The target is a DUF5062 domain-containing protein from Pseudomonadota.

Target sequence: MSKLPNEAELFKKALQVGAVYAKKRAYGEIEETDSVKLKVEFIYKVLVEDKLIQPLAKENISDPNMRHKLALWLSRQLPEGHALLKE

Starting binder: GAEELARAVLAKIREGEAVLAATEAISNSPEVRELRDEFRRTAAEARSLLKNGAPMRRIRMVLVFLRSDVKDLQNLLVELRAMVAAGEDSN

Folding the sequences together gives this model.
Amino acid sequence: MSKLPNEAELFKKALQVGAVYAKKRAYGEIEETDSVKLKVEFIYKVLVEDKLIQPLAKENISDPNMRHKLALWLSRQLPEGHALLKE
Amino acid sequence: GAEELARAVLAKIREGEAVLAATEAISNSPEVRELRDEFRRTAAEARSLLKNGAPMRRIRMVLVFLRSDVKDLQNLLVELRAMVAAGEDSN
């Protein structure tokens, strides 16, 4: 699976934006002390439930692939020419 | 409130148990066993959170995981029923 430019930064921002979304939608709240793995799984599943992302095929579900899906989801929300979309 | 959330969690667990039973009645493949184990793990965590009086935010989060696990079981059950129906038609 191709890596996005600035994927780590996109991923970190995706967790922040996703957490705000999940709280607003009353799916729950992540806290700073929650593990990164828990945060990733929770945000991923919230976005899938609300059909904001297409779920990974079952055989492809993994922590790295979920992080990639979150980064991709955030990148699609950024305006063209945004610094995070540039290599 | 808290009581309504607890009832929702317990209802989703009961739903998952029923779907799992229907699934296991058709097949005991490794895929069925994998989804069973995942659902049972999530259900056990959910029951523990309720018993220990966890904050509502954590209970809401585990309900998301429960719904995801139950949907995976439901999708597998649909697939298994379709395979049985196709086999009967090919007889």
């Amino acid at each position: 699976m191709s890596k996005l430019p600035n994927e780590a930064e996109l991923f970190k921002k995706a967790l922040q934006v996703g957490a705000v979304y999940a709280k607003k939608r009353a799916y729950g709240e992540i806290e700073e002390t929650d593990s990164v793995k828990l945060k990733v799984e929770f945000i991923y599943k919230v976005l899938v439930e609300d059909k904001l992302i297409q779920p990974l095929a079952k055989e492809n579900i993994s922590d790295p692939n979920m992080r990639h899906k979150l980064a991709l989801w955030l990148s699609r929300q950024l305006p063209e020419g945004h610094a995070l979309l540039k290599e | 409130g808290a009581e309504e959330l607890a009832r929702a969690v317990l209802a989703k667990i009961r739903e998952g148990e029923a779907v799992l039973a229907a699934t296991e009645a058709i097949s005991n493949s490794p895929e069925v066993r994998e989804l069973r184990d995942e659902f049972r793990r999530t259900a056990a965590e959910a029951r523990s959170l309720l018993k220990n009086g966890a904050p509502m935010r954590r209970i809401r989060m585990v309900l998301v995981f429960l719904r995801s696990d139950v949907k995976d079981l439901q999708n597998l059950l649909v697939e298994l029923r379709a395979m049985v129906a196709a086999g009967e038609d090919s007889n």

All structures and binding changes here are computed predictions, and none is confirmed by measurement.

## Candidate 1

Binder Phe65, on helix 3, rests against target Leu38, Glu41, Phe42 and Lys45. What's the verdict on p.Phe65Trp?

Unfavourable, with much weaker predicted binding. The candidate cannot be placed reliably on the target, perhaps because the larger indole ring outgrows the space between these helical residues. The starting binder remains the parent sequence, the best so far and the basis for the next mutation.

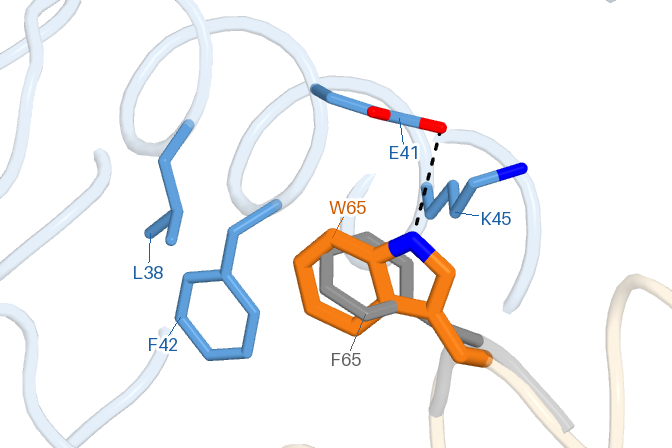
p.Phe65Trp beside target Leu38, Glu41, Phe42 and Lys45, with the old side chain gray, the new one orange and target residues blue. Throughout, dashed lines are the polar contacts of just the one model drawn; the text counts only contacts that most of the models share.

## Candidate 2

Binder Arg67, on helix 3, lies against target Glu49 and forms a salt bridge with it. Does predicted binding rise after p.Arg67His?

No, it falls. Histidine touches and hydrogen-bonds to Glu49, and binder Lys71 takes up a salt bridge there, while binder Val64 loses contact with target Val46. A shorter, mostly neutral side chain probably makes a poorer partner for the carboxylate.

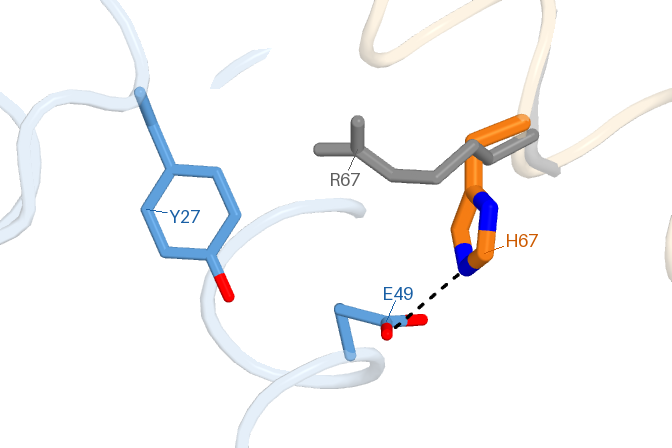
p.Arg67His beside target Tyr27 and Glu49.

## Candidate 3

Binder Met61, on helix 3, touches target Gly28, Leu38 and Phe42. Would one expect p.Met61Lys to bind less well than the parent sequence?

No, better binding is expected, and the mutation is carried forward. Lys61 still touches Phe42 and adds a salt bridge to target Asp34, a hydrogen bond to the backbone of target Glu29 and a backbone-to-backbone hydrogen bond with target Tyr27. Its charged tip plausibly suits this acidic loop. Elsewhere, binder Arg58 and Glu79 gain salt bridges to target Glu31 and Lys58 respectively, while binder Arg57 and Arg67 lose some packing.

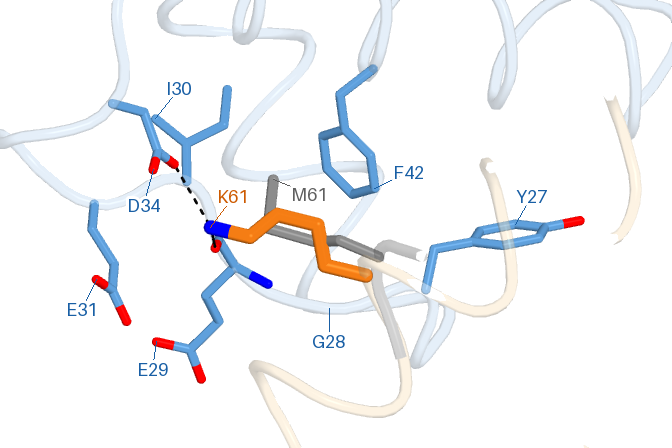
p.Met61Lys beside target Tyr27, Glu29, Asp34 and Phe42.

## Candidate 4

Binder Arg58, on helix 3, now leans on target Glu31 and pairs with its charge. What's the verdict on p.Arg58Ile?

Unfavourable: predicted binding drops sharply, and no dependable arrangement of the complex emerges. A hydrophobic side chain probably sits poorly beside the acidic loop.

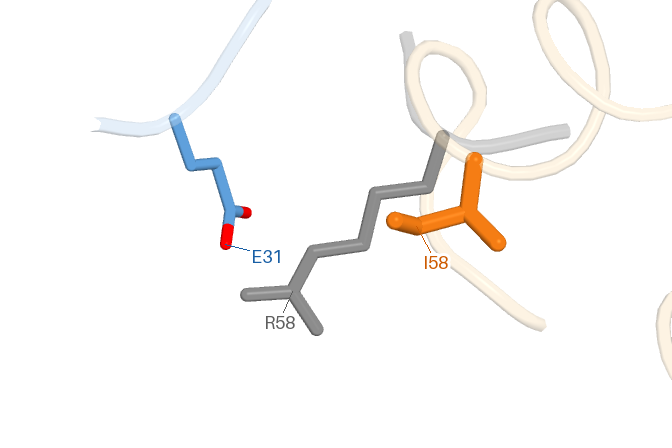
Binder p.Arg58Ile beside target Glu31.

## Candidate 5

Among the target neighbours of binder Phe65 are hydrophobic Leu38 and Phe42, acidic Glu41 and basic Lys45. Does predicted binding rise after p.Phe65Glu?

No, it falls steeply, leaving the binder's position uncertain. Glutamate could in principle pair with Lys45, but losing the ring and putting negative charge near Glu41 likely cost far more.

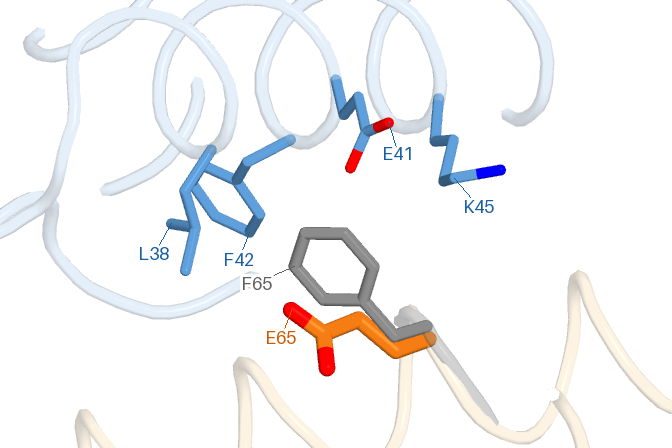
p.Phe65Glu, laid onto the parent's pose, beside target Leu38, Glu41, Phe42 and Lys45.

## Candidate 6

Binder Ser90, in the loop at the C-terminus, makes no lasting contact with the target. Would one expect p.Ser90Pro to bind less well than the parent sequence?

No, binding is predicted to improve, so Pro90 joins Lys61 in the parent sequence. Proline has no consistent partner on the target either, and the contacts do not explain the gain.

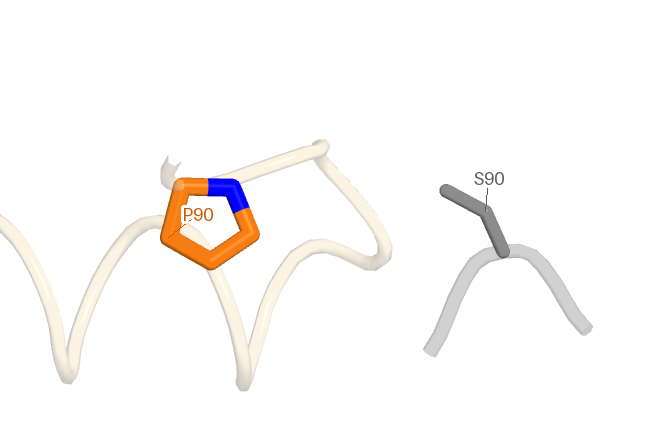
p.Ser90Pro, with the old binder laid onto the new pose and no target residue near enough to draw.

## Candidate 7

Binder Arg67 still holds its salt bridge to target Glu49. What's the verdict on p.Arg67Met?

Unfavourable, with a large predicted loss of binding. Methionine lies against Glu49 and binder Lys71 bridges to that glutamate, while binder Arg58 loses its salt bridge to target Glu31. Length and flexibility apparently cannot stand in for arginine's charge.

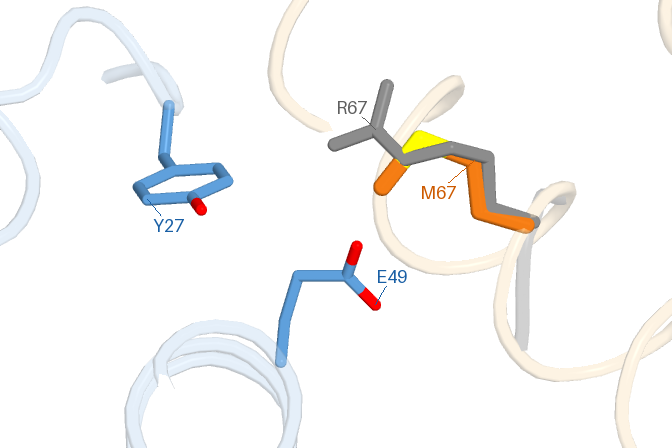
p.Arg67Met beside target Tyr27 and Glu49.

## Candidate 8

Binder Lys61 hydrogen-bonds to the target backbone at Tyr27 and Glu29, touches Glu29 and Phe42, and pairs with Asp34. Does predicted binding rise after p.Lys61Gln?

No, it falls a long way. Glutamine keeps only the Phe42 contact, and binder Arg57 and Arg58 lose contacts with target Glu29 and Glu31 respectively. Polarity alone seems insufficient, suggesting that positive charge here helps hold the neighbouring residues against the loop.

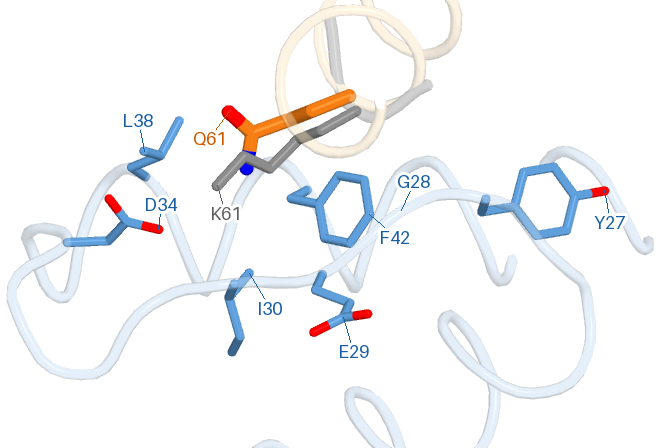
p.Lys61Gln beside target Tyr27, Glu29, Asp34 and Phe42.

## Candidate 9

The ring of binder Phe65 nestles among target Leu38, Glu41, Phe42 and Lys45. Would one expect p.Phe65Tyr to bind less well than the parent sequence?

Yes, far weaker binding is expected, with no trustworthy model of the complex. The added hydroxyl may crowd the site or be buried without a partner. Taken with tryptophan and glutamate, this suggests a close fit for an unsubstituted phenyl ring.

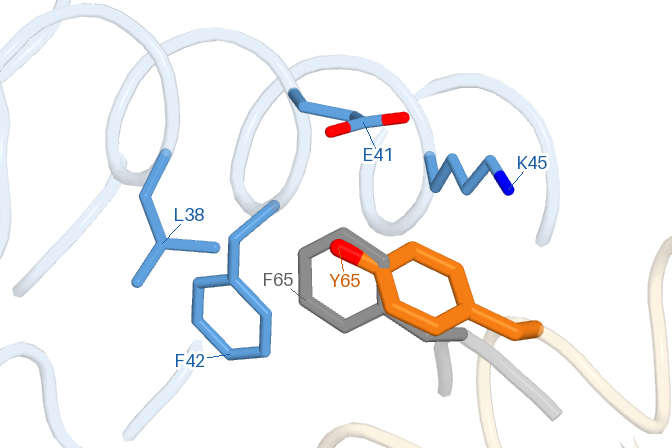
p.Phe65Tyr beside target Leu38, Glu41, Phe42 and Lys45.

## Candidate 10

Binder Lys61 touches the target's aromatic Phe42 as well as its loop residues Tyr27, Glu29 and Asp34. What's the verdict on p.Lys61Trp?

Unfavourable: computed binding is much weaker, and the binder finds no clear placement. Tryptophan cannot form the Asp34 salt bridge, and its rigid bulk may also obstruct the loop.

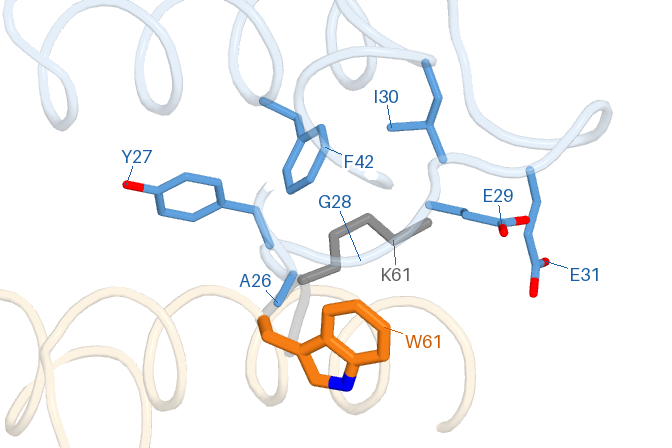
p.Lys61Trp beside target Tyr27, Gly28, Glu29 and Phe42.

## Candidate 11

Binder Arg60, on helix 3, rests on Ala26 in the target's loop. Does predicted binding rise after p.Arg60Phe?

No, it drops greatly, and the modelled complex is too uncertain to interpret. The Ala26 contact hardly explains so large an effect, though a flexible, positive side chain may suit the nearby acidic surface better than a stiff ring.

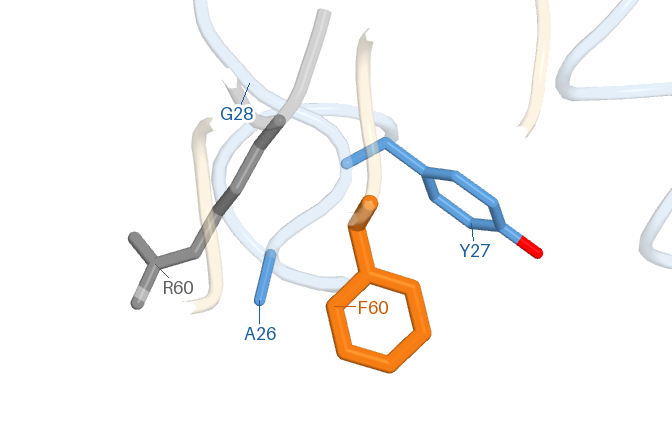
p.Arg60Phe beside target Ala26, Tyr27 and Gly28.

## Candidate 12

The binder's own Glu31, on helix 2, forms a salt bridge with target Lys58. Would one expect p.Glu31Trp to bind less well than the parent sequence?

Yes, much weaker binding is expected. Tryptophan lies against Lys58 but cannot balance its charge, which is the likely cost. Binder Arg58 also loses its salt bridge to target Glu31, and binder Arg60 its contact with target Ala26.

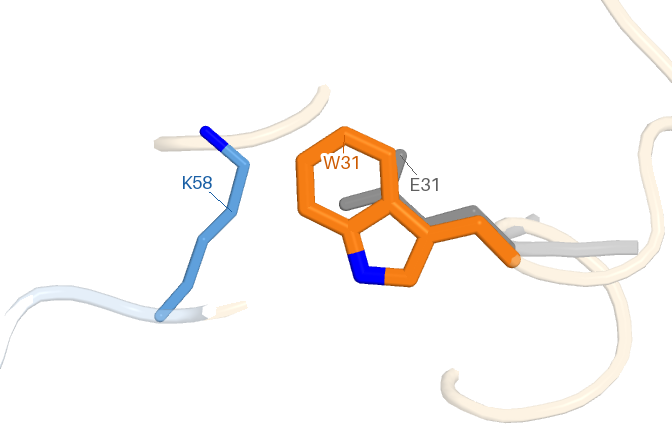
Binder p.Glu31Trp beside target Lys58.

## Candidate 13

Binder Arg67 pairs with the carboxylate of Glu49 on a target helix. What's the verdict on p.Arg67Thr?

Unfavourable, with weaker predicted binding. Threonine only grazes Glu49, probably being too short to engage it. Binder Lys71 again supplies a salt bridge there, apparently without making up the difference.

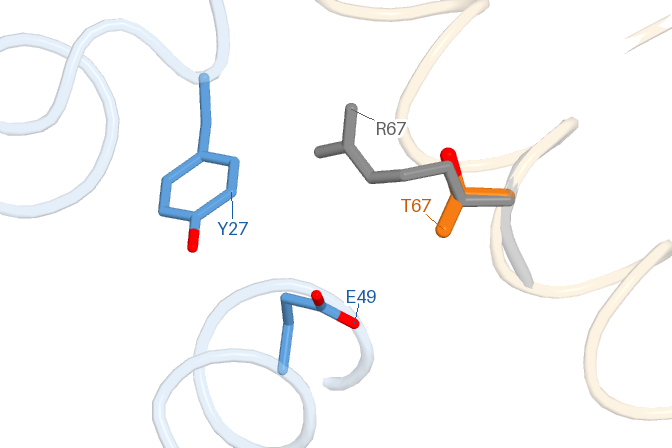
p.Arg67Thr beside target Tyr27 and Glu49.

## Candidate 14

The parent sequence retains the salt bridge from binder Arg67 to target Glu49. Does predicted binding rise after p.Arg67Leu?

No, it falls sharply. Leucine scarcely reaches Glu49, and binder Lys71 gains no replacement bridge. Both nonpolar substitutions here fare worse than the polar ones, suggesting that the carboxylate prefers a polar neighbour, ideally a positive one.

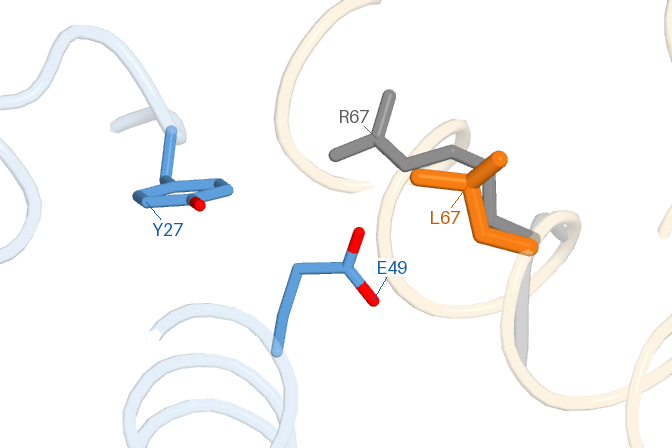
p.Arg67Leu beside target Tyr27 and Glu49.

## Candidate 15

Binder Arg58 meets target Glu31 through packing and a salt bridge. Would one expect p.Arg58Leu to bind less well than the parent sequence?

Yes, far poorer binding is predicted, and the docking is unresolved. Leucine suits helices better than isoleucine does, yet both fare badly, so trading positive charge for hydrophobicity is a likelier cause than helix strain.

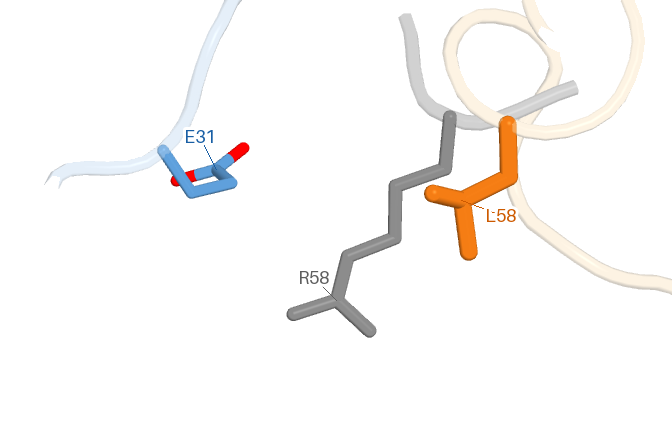
Binder p.Arg58Leu beside target Glu31.

## Candidate 16

Binder Lys61 bridges to target Asp34, touches target Glu29 and Phe42, and hydrogen-bonds to the loop's backbone. What's the verdict on p.Lys61Arg?

Favourable: predicted binding improves, and Arg61 enters the parent sequence. It keeps the Asp34 bridge, the Phe42 contact and the hydrogen bonds to target Tyr27 and Glu29. Its broader guanidinium group may fit these partners better, though the contacts do not establish this. Binder Arg67 regains packing against target Glu49, while binder Arg58 lets go of target Glu31, so that particular salt bridge appears dispensable.

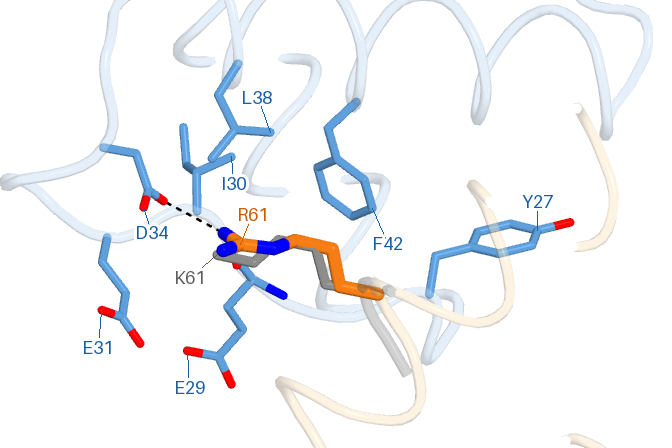
p.Lys61Arg beside target Tyr27, Glu29, Asp34 and Phe42.

## Candidate 17

Binder Val64, on helix 3, tucks against target Tyr27, Phe42 and Lys45. Does predicted binding rise after p.Val64Arg?

No, it falls heavily, with no reliable bound structure. A long, charged side chain probably crowds the aromatic rings and is repelled by Lys45.

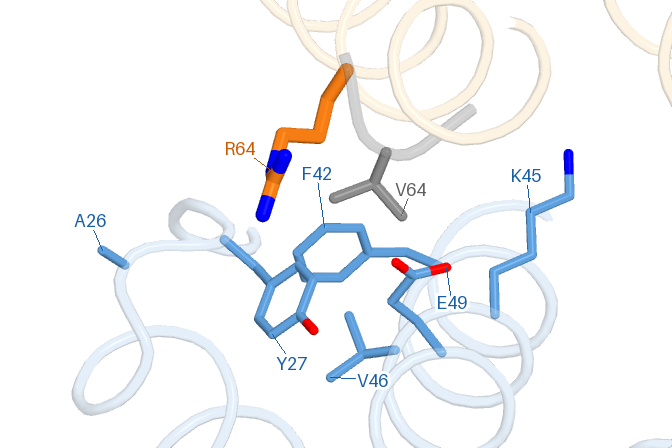
p.Val64Arg beside target Tyr27, Phe42, Lys45 and Val46.

## What the predictions favour

The best design carries p.Met61Arg and p.Ser90Pro relative to the starting binder. It is predicted to bind far better, and its interface is modelled with confidence.

Final binder: GAEELARAVLAKIREGEAVLAATEAISNSPEVRELRDEFRRTAAEARSLLKNGAPMRRIRRVLVFLRSDVKDLQNLLVELRAMVAAGEDPN

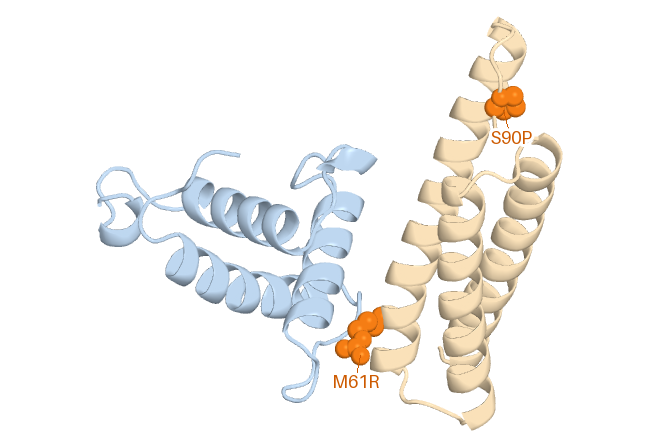
The final complex, with the target pale blue, the binder pale orange and side chains that differ from the start as orange spheres.

The predictions favour a binder whose helix 3 presents a compact hydrophobic centre flanked by complementary charges. Binder Val64 and Phe65 cover the patch around target Phe42, while binder Ser68 hydrogen-bonds to target Lys45. Facing the acidic loop, binder position 61 does best with a long, positive side chain that reaches target Asp34, arginine ahead of lysine. Binder Arg57 and Arg60 rest on the same loop, and Arg58 may help through its overall charge.

Elsewhere, the favoured pairs are binder Arg67 with target Glu49, and binder Glu31 and Glu79 with target Lys58. Binder Pro90 is preferred for reasons the contacts leave open. On the binder, the predictions argue against enlarging or charging the side chains of the hydrophobic centre, removing the charge at 61 or 67, and placing hydrophobic residues at 31, 58 or 60.